Scientist: The surface this nanobody covers, on an RNA-binding protein from a Paracoccaceae bacterium, combines hydrophobic loop residues with charged and polar neighbours. Numbering is sequential along each chain, with no antibody scheme.

Target: MKELEHCRIDKWLWACRFFKTRSISHKVVEHGKVRLNGRKLRKPSTLLRITDVITLTRGDSVIVVRVLSLPLHRGSAKNSADWYANI

Starting nanobody: QVQLVESGGGLVQAGGSLRLSCTASGYIFGFRFMAWYRQAPGKERELVAAISRSGNTRYADSVKGRFTISRDNTKNTVSLQMDSLKPEDTAVYYCNAVYVYPSSRRTVDFWGQGTQVTVSS

How do they meet?

Colleague: Binder CDR1 and CDR2 cover target I50, T51 and L68, while CDR3 runs along target A85 and N86. Every structure here, and every gain, loss or lack of effect, is a computational estimate rather than a measurement.

Scientist: Binder T57, in CDR2, only grazes target I50. What does T57S do?

Colleague: Predicted binding is essentially unchanged, so the starting sequence remains the working design. Serine grazes I50 too, suggesting that threonine's methyl contributes little.

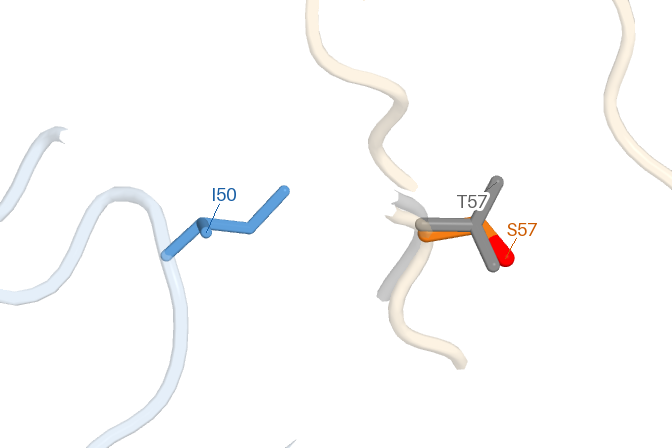
Binder T57S beside target I50, with the old side chain gray, the new one orange and target residues blue. Each close-up shows one of several predicted models, with close polar atoms joined by dashes; the text follows the consensus of the predictions, so the two can differ.

Scientist: What about R32N+Y101P? In CDR1, R32 lies against target L68 and hydrogen-bonds to S69 and the D82 backbone. Y101, in CDR3, has no lasting contact.

Colleague: The modelled interface holds about level, and neither mutation is kept. N32 only brushes target L68, and P101 stays unengaged. Arginine's hydrogen bonds appear dispensable in this setting.

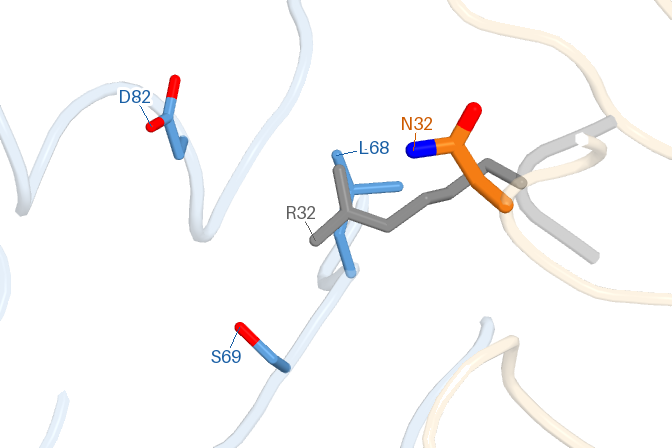
Binder R32N with target L68, S69 and D82.

Scientist: And R58K+S104N? CDR2's R58 rests on target R49 and I50, hydrogen-bonds to T51 and the I50 backbone, and salt-bridges to D52. CDR3's S104 skims target N86.

Colleague: The pair is predicted to impair binding and is dropped. Lysine keeps those partners and N104 still skims N86, though binder V100 leaves target A85. The contacts offer no clear explanation, and neither mutation can be singled out.

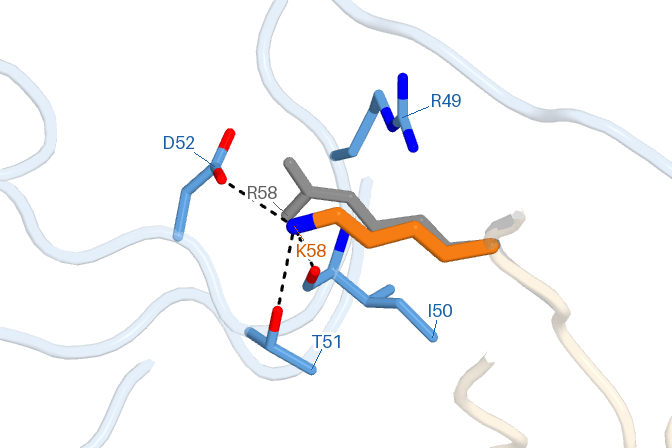
Binder R58K with target R49, I50, T51 and D52.

Scientist: How does R32S+N56W fare? It replaces the arginine contacting target L68, S69 and D82, and a CDR2 asparagine that touches target I50 and hydrogen-bonds to E3 and the L4 backbone.

Colleague: It underperforms severely in silico and is discarded. No reliable bound arrangement emerges. Tryptophan may be too bulky there, but the serine could also contribute.

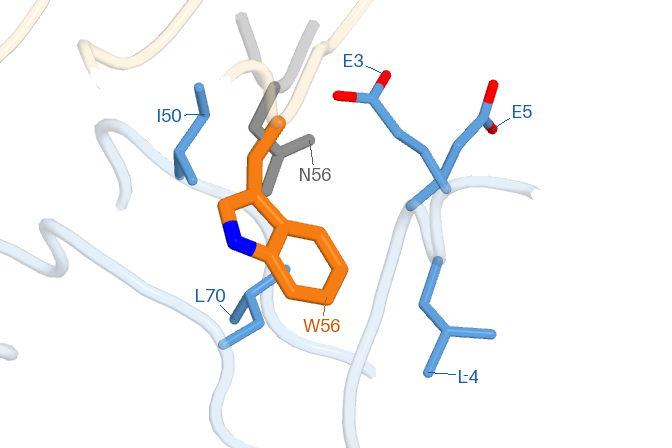
Binder N56W with target E3, L4, E5, I50 and L70.

Scientist: Consider S54D+P102R. CDR2's S54 lightly touches target E3, and CDR3's P102 has no steady partner.

Colleague: This is predicted to stabilize the complex and becomes the working design. D54 hydrogen-bonds to target S69, while R102 salt-bridges to target D82 despite the nearby positive K78. Binder R32 also gains a salt bridge to D82, although binder F33 leaves target I50 and V100 leaves target L68. Better charge pairing around D82 plausibly outweighs those losses.

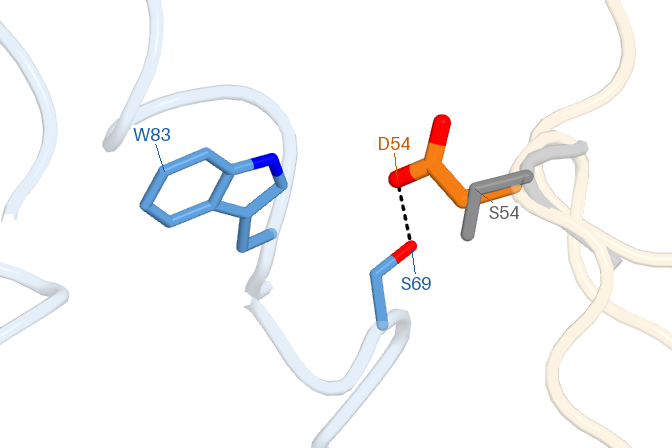
Binder S54D near target S69 and W83, with the old binder laid onto the new pose.

Scientist: What if D54S restores the serine, replacing the aspartate that bonds to target S69?

Colleague: The modelled interface deteriorates, so D54 stays. Serine returns to grazing target E3, and binder R32 trades its salt bridge with target D82 for its earlier hydrogen bonds. Since R102 is still present, aspartate itself seems useful here, perhaps by influencing how its neighbours sit.

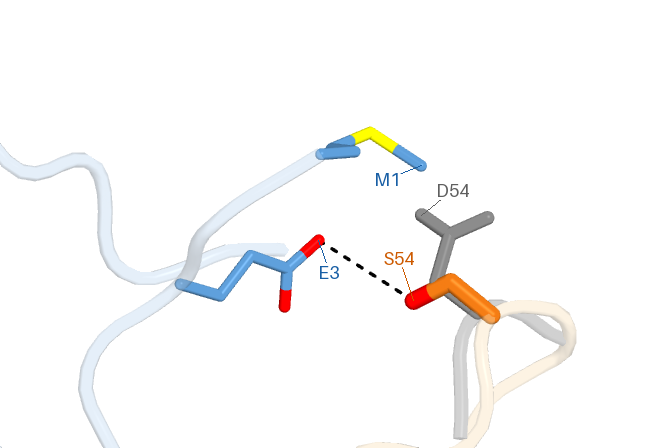
Binder D54S near target M1 and E3, with the old binder laid onto the new pose.

Scientist: And D54T+T57S? D54 bonds to target S69, while T57 now brushes target L4, E5 and I50.

Colleague: That design is predicted to diminish binding and is set aside. T54 finds no stable partner, S57 only grazes I50, and binder R32 again loses its salt bridge. Because T57S alone is neutral in the starting design, position 54 is the likelier cause.

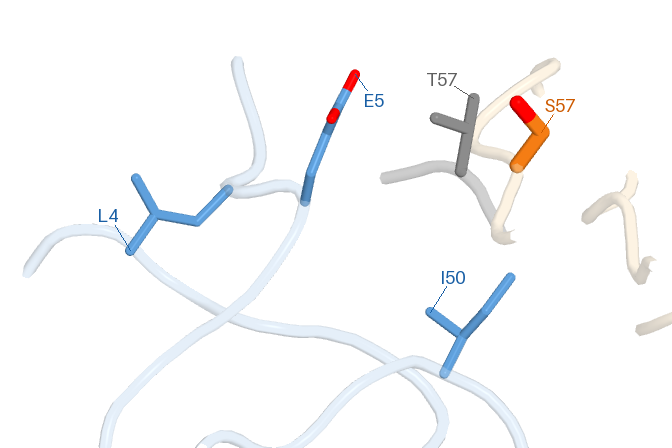
Binder T57S with target L4, E5 and I50.

Scientist: CDR1's F33 sits against target T51 and L68. What happens with F33L?

Colleague: The modelled interface improves, and leucine joins the working design. It contacts target I50 and L68, while binder N56 gains a hydrogen bond to target S69, and binder R105 to target Y84. A smaller, branched side chain probably fits between these aliphatic residues better than a flat ring.

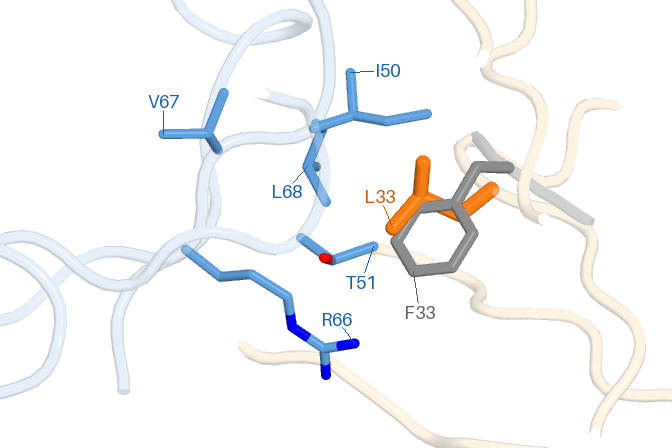
Binder F33L with target I50, T51, R66, V67 and L68.

Scientist: Take T57V+D109T. T57 lightly touches target E3, L4, E5 and I50, and CDR3's D109 salt-bridges to target R66.

Colleague: It performs about the same in silico, so neither is adopted. V57 leans on target E5 and binder T107 on target A85, but T109 has no steady contact. Gains and losses may cancel, or the salt bridge may be worth little.

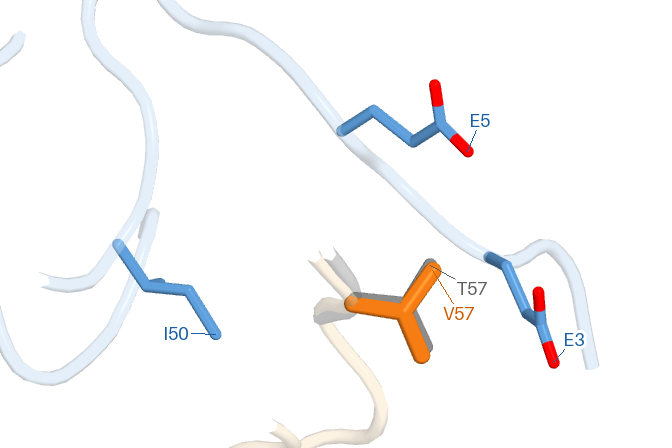
Binder T57V with target E3, E5 and I50.

Scientist: With L33 in place, what does D54T alone do? The aspartate still hydrogen-bonds to target S69.

Colleague: Predicted binding hardly moves, and D54 is retained. Threonine merely brushes S69, and binder N56 loses its bond there. This time binder R32 keeps its salt bridge to target D82, which may explain why replacing aspartate is now tolerated.

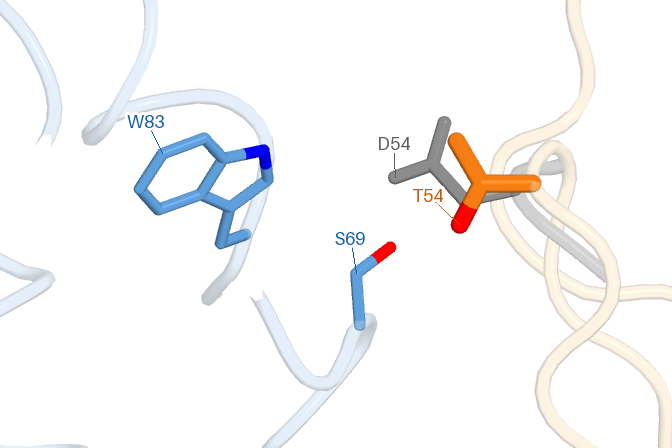
Binder D54T with target S69 and W83.

Scientist: What about N56R? N56 now touches target I50, S69 and L70, hydrogen-bonding to S69 and the L4 and L70 backbones.

Colleague: Arginine is predicted to destabilize the complex, so asparagine stays. R56 lies against target L4 and L70 and keeps the L70 backbone bond, but loses the other hydrogen bonds and the I50 contact. A short amide, able to both donate and accept hydrogen bonds, seems better suited to bridging these loops.

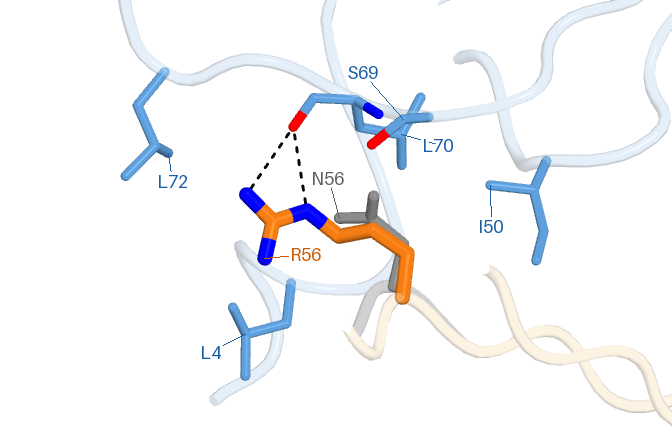
Binder N56R with target L4, I50, S69 and L70.

Scientist: How about R32N+V98I? R32 rests on target L68 and salt-bridges to D82, while CDR3's V98 just reaches target R66.

Colleague: Together they are predicted to boost binding, and both carry forward. N32 touches target L68 and bonds to the D82 backbone, I98 also meets L68, and binder R53 now salt-bridges to D82. Binder D109 loses target R66, and binder R105 loses target N86. Isoleucine's extra carbon may improve coverage of L68 while R53 takes over the charge pairing, but neither mutation is isolated.

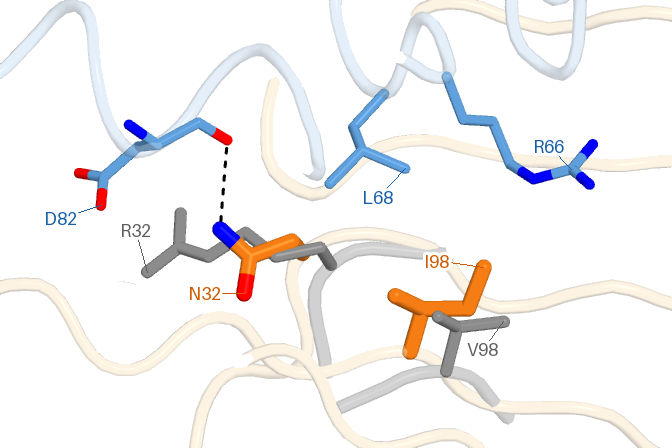
Binder R32N+V98I with target R66, L68 and D82.

Scientist: In CDR3, R105 lies against target A81 and hydrogen-bonds to Y84. What does R105G do?

Colleague: The modelled interface deteriorates sharply, and R105 stays. The binder shifts, with the glycine backbone bonding to target T55. Losing the side chain probably removes an anchor and may loosen the loop.

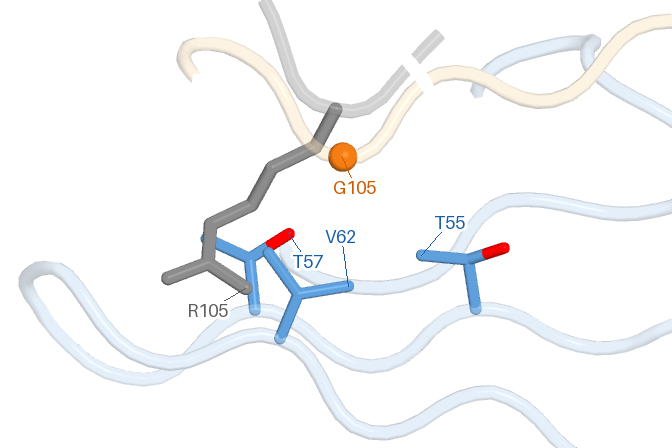
Binder R105G with target T55, T57 and V62, the old binder laid onto the new pose.

Scientist: And R105F, putting a ring where arginine meets target A81 and Y84?

Colleague: It is predicted to impair binding greatly and is also dropped. The binder adopts a different pose, with F105 against target V62. Bulk alone appears insufficient: like glycine, phenylalanine lacks arginine's charged, hydrogen-bonding tip.

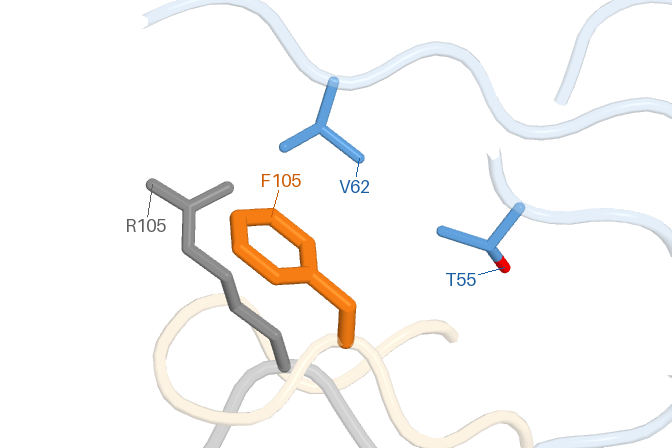
Binder R105F with target T55 and V62, the old binder laid onto the new pose.

Scientist: What of S52D+G55R in CDR2? Binder S52 sits against target S69, and G55 has no regular contact.

Colleague: This underperforms the working design in silico and is not kept. The new aspartate touches target I50, while R55 finds no steady partner. Binder D54 loses its bond to target S69, and binder N56 loses its I50 contact and L70 backbone bond. A charge beside hydrophobic I50, or the loss of glycine's flexibility, could be disturbing the loop.

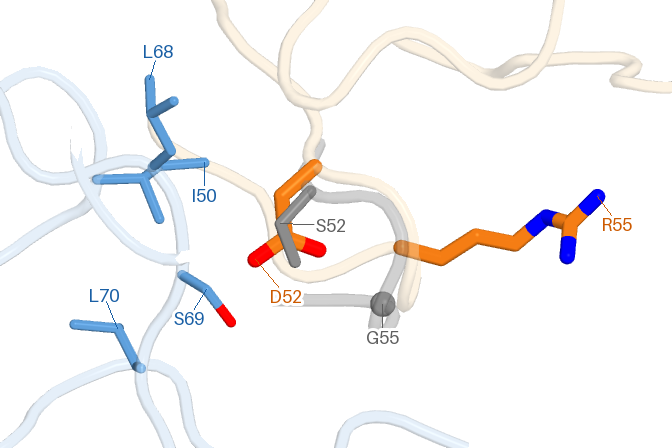
Binder S52D+G55R with target I50, L68, S69 and L70.

Scientist: And G55V+R58Y? It changes that same glycine and the arginine engaging target R49, I50, T51 and D52.

Colleague: The combination is predicted to diminish binding, so the working design stands. V55 grazes target L4. Y58 still lies on R49 and I50 but lacks the hydrogen bonds and salt bridge. Those may matter more than relieving repulsion from target R49, though valine could share the cost.

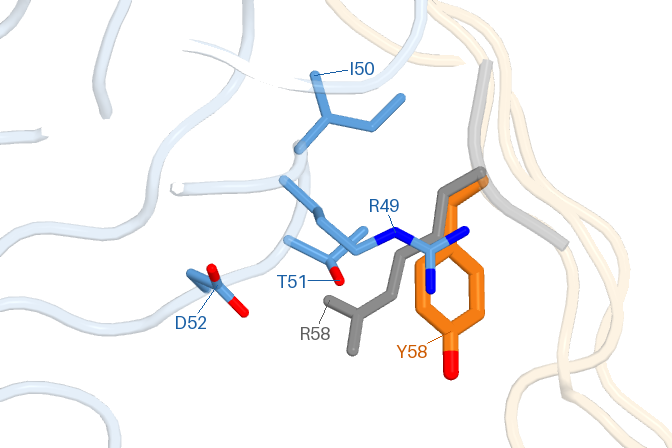
Binder R58Y with target R49, I50, T51 and D52.

Scientist: CDR2's Y59 now has only glancing contact with target E5 and R49. What does Y59L change?

Colleague: The predicted effect is neutral, and tyrosine stays. Leucine skims R49, and binder framework residue K64 loses a salt bridge to target E5. This edge of the interface seems tolerant.

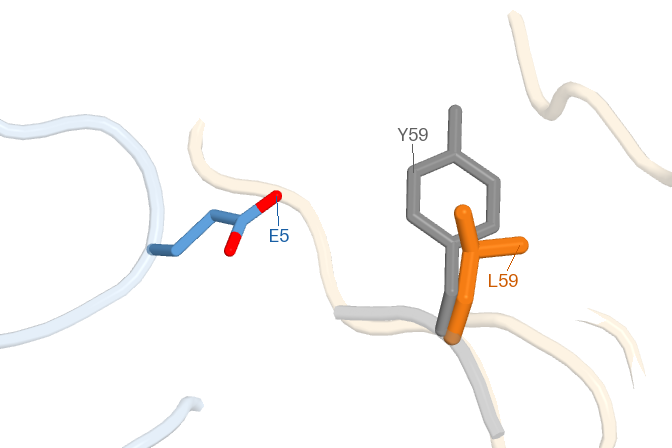
Binder Y59L beside target E5.

Scientist: What about N32A+T107S? N32 touches target L68 and bonds to the D82 backbone, and CDR3's T107 rests on target A85.

Colleague: The modelled interface is about as good, and neither is adopted. A32 contacts L68 and D82, while S107 only brushes A85. Binder S104 and R105 gain backbone bonds to target N86, but binder R102 loses contacts around target K78, N79 and D82. These changes may offset each other.

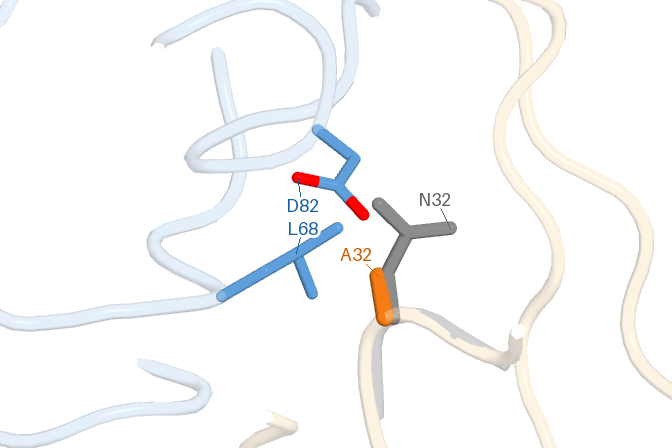
Binder N32A with target L68 and D82.

Scientist: Which design comes out best overall?

Colleague: The one carrying R32N+F33L+S54D+V98I+P102R. It far outperforms the starting nanobody in silico, and its interface is predicted with confidence.

Final nanobody: QVQLVESGGGLVQAGGSLRLSCTASGYIFGFNLMAWYRQAPGKERELVAAISRDGNTRYADSVKGRFTISRDNTKNTVSLQMDSLKPEDTAVYYCNAIYVYRSSRRTVDFWGQGTQVTVSS

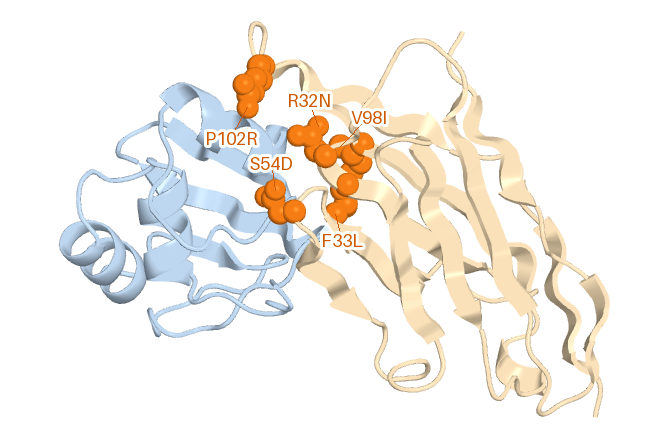
The whole final complex, with the target pale blue, the binder pale orange and side chains that differ from the start as orange spheres.

Scientist: So what does this target want from a binder?

Colleague: The predictions favor aliphatic side chains over target I50 and L68, supplied by binder L33 and probably helped by I98. They also favor positive charge near target D82, provided by binder R53 and R102, although R102's own contribution is never isolated.

Around that core, they favor specific polar groups on the binder: a short amide at 56 to bridge the target L4 and L70 backbones, and arginine at 105 to reach target A81 and Y84. Arginine also looks preferable at 58, facing target T51 and D52, though its replacements come only alongside other mutations. Aspartate at 54, bonding to target S69, helps in some settings, while threonine matches it once L33 is present. Binder positions 32, 57 and 59 allow some variation, and the salt bridge from 109 appears optional.

They argue most strongly against glycine or phenylalanine at 105 and against R32S+N56W. They also disfavor arginine at 56, and the paired CDR2 mutations that replace G55 while putting aspartate at 52 or tyrosine at 58.